Engineer: The site on this CASTOR ACT domain-containing protein from Sporidiobolaceae combines an exposed strand edge, proline-rich loops and charges of both signs. A binder has to satisfy backbone hydrogen bonds while suiting both polar and nonpolar neighbours.

The target sequence is: MATLDLSNPALELSFLPTQLSVIQLAPSRAIPPKLVEAVTSAGPDDFVSITRCPDEISVILATTLLDELYPPTAKEQPVESLGPWVAVKVKGPMDLSLTGILHELSRPLKTASVPIFASSTWNTDYVLIEERHKGAGRAALEEAGWKFAA

The starting minibinder is: MLVAREIVDDLTVELYYLAPGEYALWVTDKDGNVVRQRLLEDIDDKAKSVEVQFPYDGKEYEVLLRIQ

Co-folded model of the target and the binder:
Amino acid sequence: MATLDLSNPALELSFLPTQLSVIQLAPSRAIPPKLVEAVTSAGPDDFVSITRCPDEISVILATTLLDELYPPTAKEQPVESLGPWVAVKVKGPMDLSLTGILHELSRPLKTASVPIFASSTWNTDYVLIEERHKGAGRAALEEAGWKFAA
Amino acid sequence: MLVAREIVDDLTVELYYLAPGEYALWVTDKDGNVVRQRLLEDIDDKAKSVEVQFPYDGKEYEVLLRIQ
């Protein structure tokens, strides 16, 4: 089994600056216009993901947007919400020969008992860790040989 | 409408009335972060309390929310 070369520049890690939340919406739910606008009008540091599945709509969004859309007085609420999270980005781009990246990221985090939420894109992987675990997560990844951007 | 609040360890656990049979669970940490929101359905509106369970920080919480 080939071992990833963590000196590869494409495997450099960084934290995205935005505090994120993960929420679940019912599958028949109308998606709020402000959530659609977040996807269509995002800035370069934003992370927004809306995934429609047969049984749910899964959303990753800025925690500030969650607080705006779903305060406790809102008539509609997410089925479930977890947060806050910080995203660890693998720099990319992903070469198809780079196998097992999510596995090798998740292993030290699991060993450190740091829960994750993974999100893969065309170009790279993101691993969300709870913000309260940011320090422990970073330390676990560094101990395992991963490098973070300055 | 807020109908119950309990403080457990460093968490504030709140229950909000939304509509008949529908409530929202809100859990906030000591820093003001909302760490969990959950829609609760099929709740008896005449109940004097609601018990909720959720994991947080490696611990399984069981909280009795007394409705005021």

Analyst: All the structures and outcomes here are computed, so real binding may differ. At the start, the binder's fourth strand pairs with the target's edge: binder Val35, Gln37 and Leu39 form backbone hydrogen bonds with target Gly83, Ser81 and Val79, respectively. Other binder side chains meet the target's loop from Pro71 to Gln77, along with its Glu80, Pro84 and Arg132.

Engineer: What happens to binding when the binder carries R36N+R38K+L39V?

Analyst: Binding probably deteriorates. All these changes lie on the pairing strand, where binder Arg36 and Arg38 both form salt bridges with target Glu80. Asparagine drops a charge, lysine keeps one but offers fewer hydrogen bonds, and valine shortens position 39. The variant has no reliable placement on the target, and the blame cannot be divided.

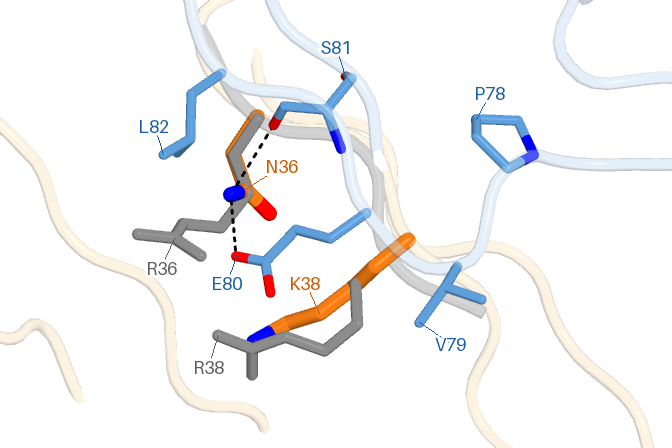
R36N and R38K near target Val79, Glu80 and Ser81, with old side chains gray, new ones orange and target residues blue. In every panel, a dashed line is a polar contact in that particular model; a bond that most other predictions lack is treated as absent in the text.

Engineer: How does the L18R+N33D+D57T candidate compare with the starting design?

Analyst: It is predicted to bind far more weakly. Binder Leu18, on the second strand, originally rests against target Gln77, while the binder's loop residues Asn33 and Asp57 meet target Pro84 and Arg132. Threonine cannot reproduce the aspartate's salt bridge, and the other changes bring charge to packing contacts. Any of these could contribute.

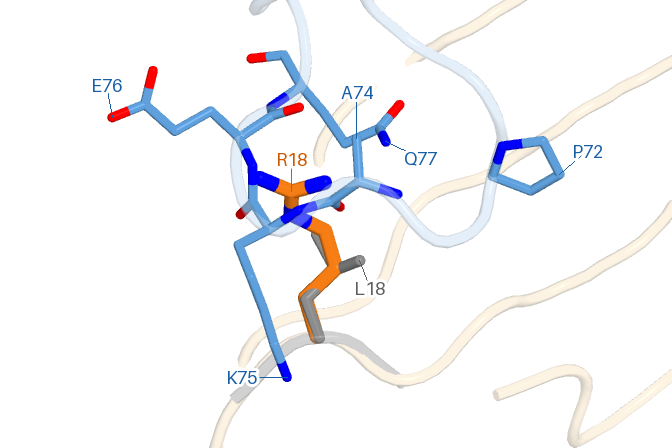
L18R near target Pro72, Lys75 and Gln77, with the variant overlaid on the earlier design's pose.

Engineer: How does Y16F+L18F+D57L look for binding?

Analyst: Poor, with a large predicted loss. Binder Tyr16, on the second strand against target Pro72, loses its hydroxyl, position 18 grows bulkier, and leucine removes the charge facing target Arg132. Losing Asp57 is a theme shared with the previous candidate, but so is replacing Leu18, and the new contacts are too uncertain to separate them.

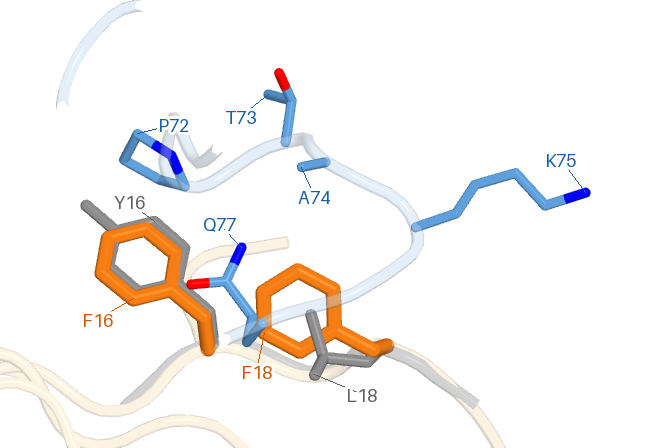
L18F and Y16F beside target Pro72, Thr73 and Gln77.

Engineer: Is the binder worse after Y16W?

Analyst: No, it is expected to bind about the same. Tryptophan lies against target Pro72 just as tyrosine does. Aromatic faces generally suit proline rings, and the larger ring finds no new partner here. The starting design stays.

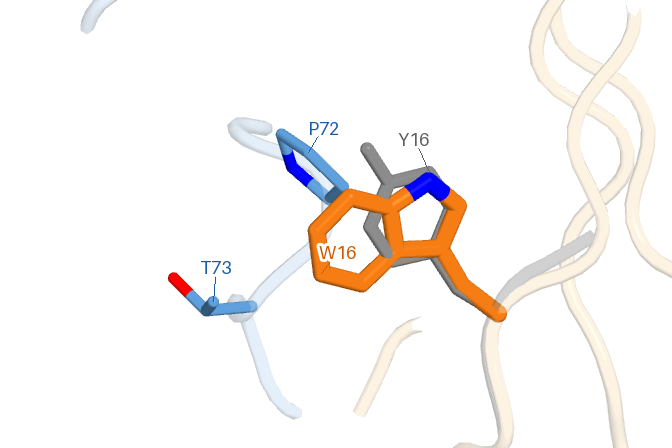
Y16W beside target Pro72 and Thr73.

Engineer: Does R38E bring about stronger binding?

Analyst: No, predicted binding weakens sharply. Binder Arg38 both leans against target Glu80 and pairs with its charge. Glutamate would replace that attraction with repulsion, which plausibly explains why the variant finds no convincing fit.

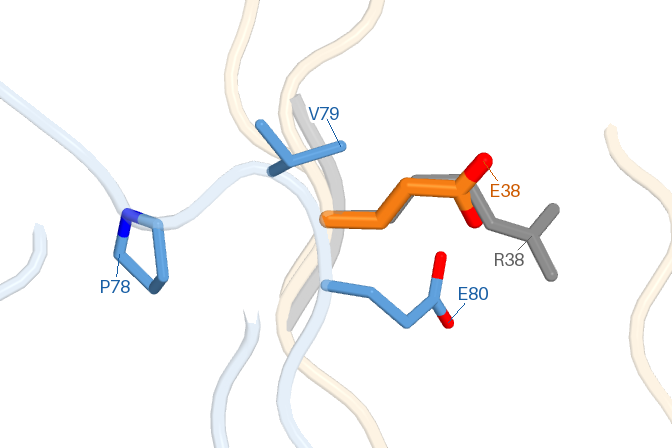
R38E near target Pro78, Val79 and Glu80, superimposed on the earlier design's pose.

Engineer: What happens with W26P+R36N+Q37N?

Analyst: Binding probably deteriorates a great deal. Binder Trp26, on the third strand, covers target Pro71 and Pro72. Proline removes that cover and lacks the backbone NH a strand normally uses. Meanwhile position 36 loses its charge, and shortening binder Gln37 may put target Gln77 beyond hydrogen-bonding reach. No single culprit is identifiable.

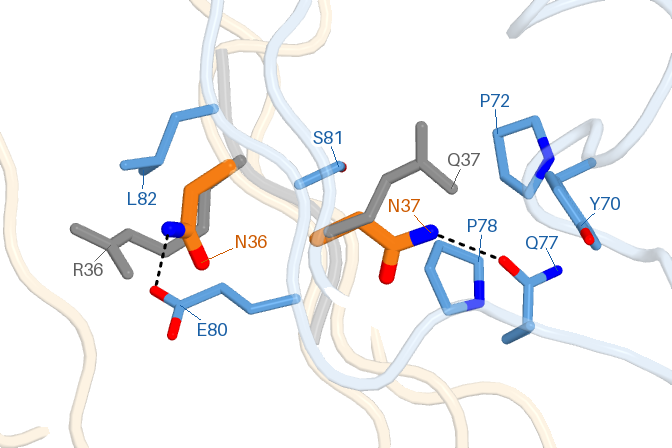
Q37N and R36N near target Gln77, Glu80 and Ser81.

Engineer: Describe how the R36H variant binds compared with the best design so far.

Analyst: It binds more weakly in the prediction. Histidine is shorter than arginine and mostly uncharged at neutral pH, so it seems a poor substitute in the salt bridge to target Glu80. Its own contacts are unresolved, but this change shows that position 36 matters by itself.

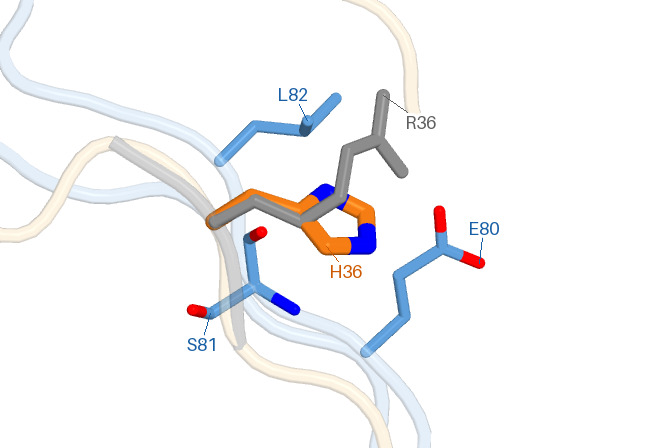
R36H beside target Glu80, Ser81 and Leu82.

Engineer: How does N33L look?

Analyst: Unfavorable: modelled binding deteriorates. Binder Asn33 sits in a loop against target Pro84. Leucine might seem a natural partner for proline, yet the complex becomes uncertain. Asparagine may help shape the binder's loop, though the contacts do not explain the loss.

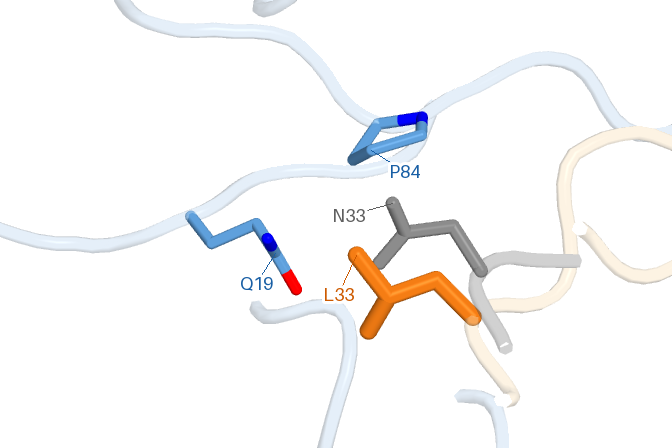
N33L near target Gln19 and Pro84.

Engineer: Is the binder worse after Y16W+D57L?

Analyst: Yes, it is predicted to bind much worse. Y16W alone is neutral, so the comparison points to D57L. Leucine is similar in size to aspartate but cannot form its salt bridge with target Arg132. That suggests the charge matters, although there is no dependable structure to confirm it.

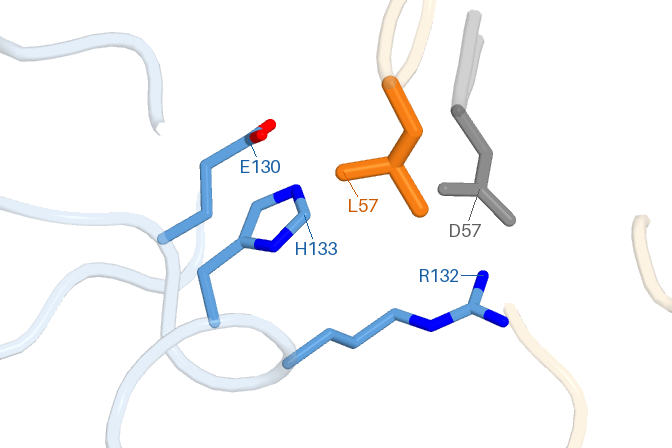
D57L near target Glu130, Arg132 and His133.

Engineer: Does L39Y bring about stronger binding?

Analyst: Yes, stronger binding is predicted. Binder Leu39 offers a backbone hydrogen bond to target Val79. Tyrosine keeps that bond and also lays its side chain against target Gln77 and Val79. The broad ring probably covers surface that leucine leaves open. This becomes the best design so far.

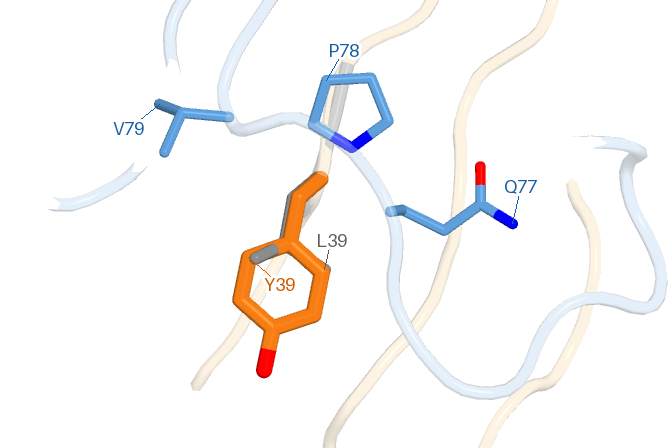
L39Y beside target Gln77, Pro78 and Val79.

Engineer: What happens when that design also carries W26R+V35S?

Analyst: Binding probably improves. Binder Arg26 still touches target Pro72 but gives up tryptophan's contact with Pro71. Binder Ser35 keeps the bond to target Gly83, which needs only its backbone. Elsewhere, binder Tyr16 and Leu18 now reach target Thr73, and binder Arg36 nestles against Glu80, while binder Gln37 loses its packing with Ser81. The interface may be settling differently, but neither change can claim the gain alone. Both carry forward.

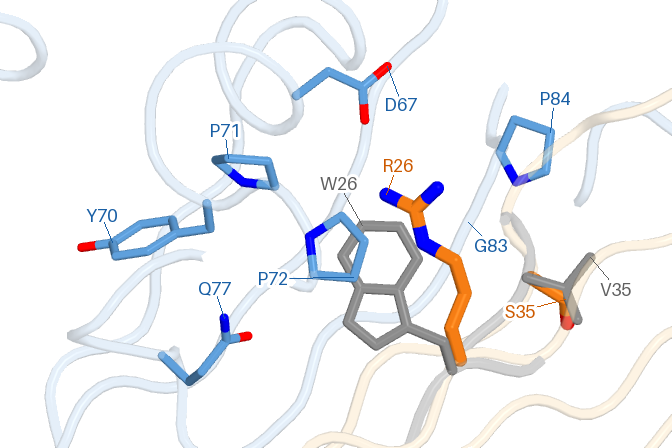
W26R and V35S near target Pro71, Pro72 and Gly83.

Engineer: How does Y16W+A24V+R66E compare with that design?

Analyst: It is expected to bind far more tightly. Binder Trp16 retains tyrosine's contacts with target Pro72 and Thr73. On the third strand, binder Val24 keeps alanine's contact with target Gln77 and adds Pro72, plausibly filling a small gap. Position 66, on the sixth strand, has no lasting target contact before or after. Valine is a tempting explanation, especially as Y16W is neutral in the starting design, but its effect is not isolated. All these changes join the best design so far.

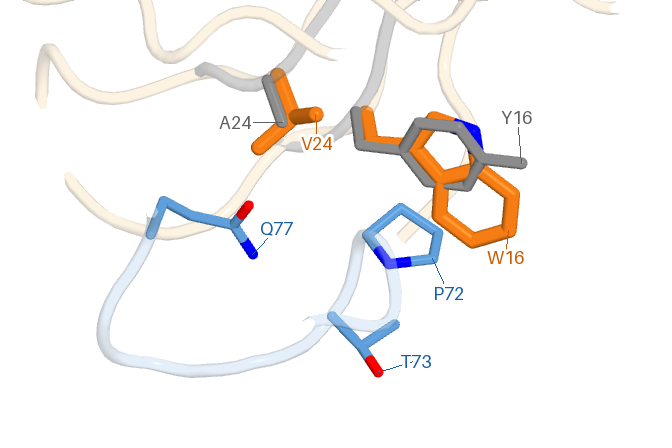
Y16W and A24V beside target Pro72, Thr73 and Gln77.

Engineer: How does W16M+R36T look?

Analyst: Poor; computed binding falls steeply. Methionine removes the aromatic face against target Pro72 and Thr73. Threonine lacks the charge and reach of binder Arg36, which in the best design so far touches target Leu82 as well as pairing with Glu80. Either loss could unsettle the complex.

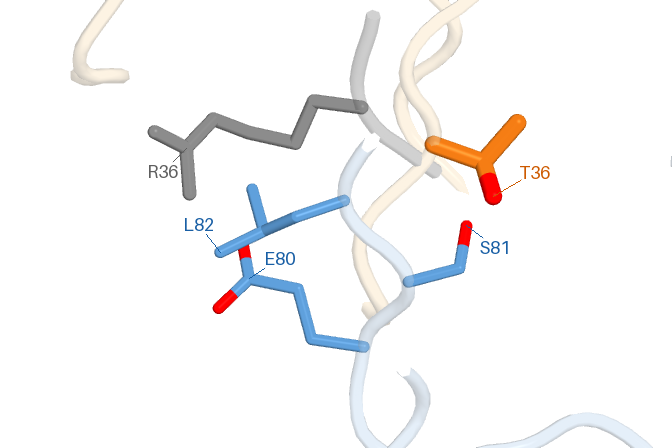
R36T near target Glu80, Ser81 and Leu82, overlaid on the earlier design's pose.

Engineer: Is the binder worse after R36N+D57V?

Analyst: Yes, far worse by prediction. These neutral replacements remove salt bridges in separate places, with target Glu80 on the strand and target Arg132 in a loop. No clear binding arrangement emerges, and their separate costs are unknown.

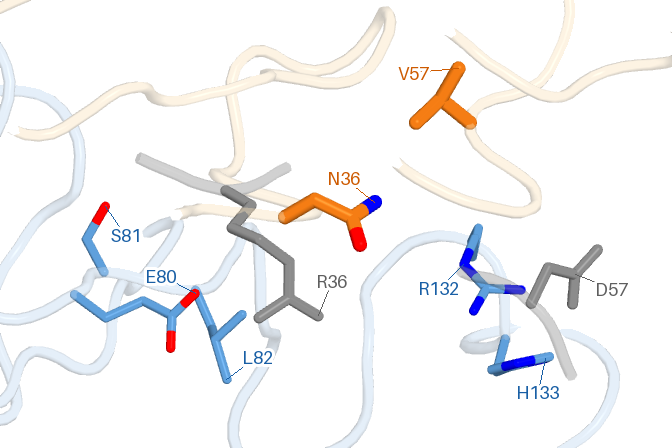
R36N and D57V near target Glu80 and Arg132, shown on the earlier design's pose.

Engineer: Does R36S bring about stronger binding?

Analyst: No, modelled binding weakens greatly. Serine only grazes target Ser81 and Leu82, and this position's salt bridge to Glu80 is gone. Binder Leu18 also loses target Gln77, and binder Tyr39 no longer lies against Val79. A new hydrogen bond from binder Asp57 to target His133 does not compensate. The arginine seems to steady contacts well beyond its own.

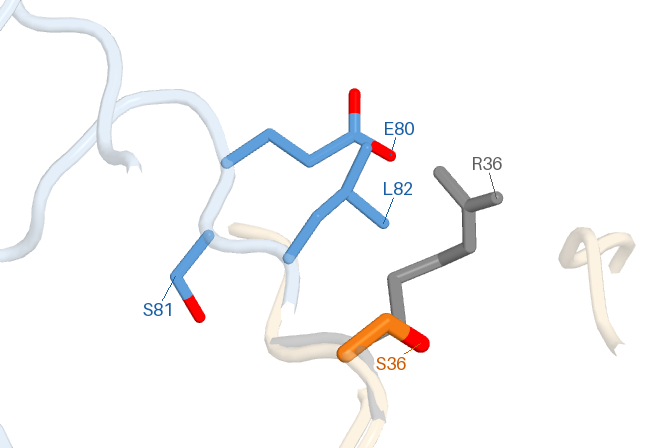
R36S beside target Glu80, Ser81 and Leu82.

Engineer: What happens with L18H+R36E?

Analyst: Binding probably deteriorates severely. Histidine puts a polar ring where binder Leu18 meets target Thr73 and Gln77, and glutamate sets a negative charge beside target Glu80. Repulsion would fit the other results at position 36, but the placement is unreliable and histidine's share is unknown.

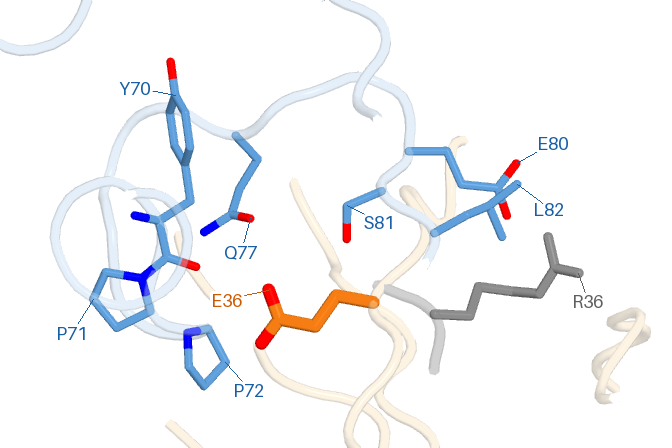
R36E near target Glu80, Ser81 and Leu82, superimposed on the earlier design's pose.

Engineer: How does the Y39S variant compare with the best design so far?

Analyst: It is predicted to bind much more weakly. Serine preserves the backbone bond to target Val79 but loses the ring's contacts with Gln77 and Val79, and binder Val24 parts from target Pro72. Together with L39Y, this suggests that side-chain coverage here adds substantially to strand pairing.

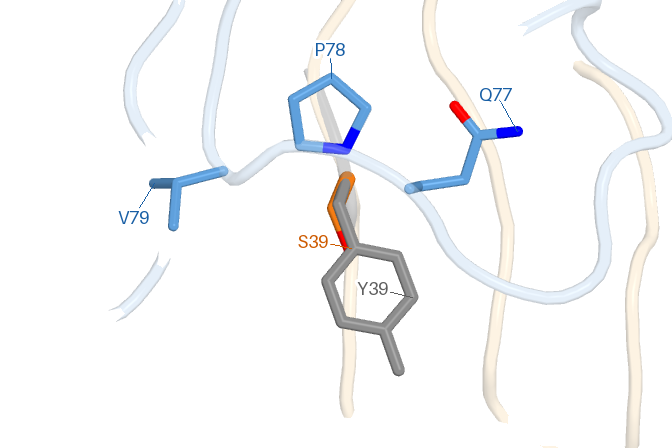
Y39S beside target Gln77, Pro78 and Val79.

Engineer: Which design comes out best overall?

Analyst: The one carrying Y16W+A24V+W26R+V35S+L39Y+R66E. It has a confidently modelled interface and is predicted to bind far better than the start.

Its sequence is: MLVAREIVDDLTVELWYLAPGEYVLRVTDKDGNVSRQRYLEDIDDKAKSVEVQFPYDGKEYEVLLEIQ

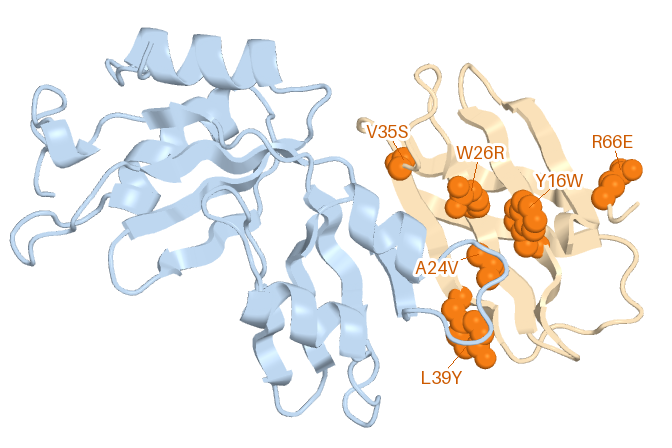
The final complex, with the target pale blue, the binder pale orange and side chains that differ from the start as orange spheres.

Engineer: What does this target want from a binder?

Analyst: The predictions favor a strand paired with the target's edge through binder positions 35, 37 and 39, supported by complementary charges. Binder Arg36 and Arg38 face target Glu80, and binder Asp57, next to Tyr56, faces target Arg132. Position 39 does best with tyrosine against target Gln77 and Val79.

The favored design also surrounds the target's Pro72 loop with aromatic Trp16, aliphatic Leu18 and Val24, and the long side chain of Arg26. Binder Gln37 hydrogen-bonds to target Gln77 and the backbone of Tyr70. These preferences are less certain individually, since the evidence comes mostly from combined changes.

The predictions argue against short or neutral residues at binder position 36, acids facing target Glu80, loss of the charge at 57, a small side chain at 39, and leucine in place of Asn33.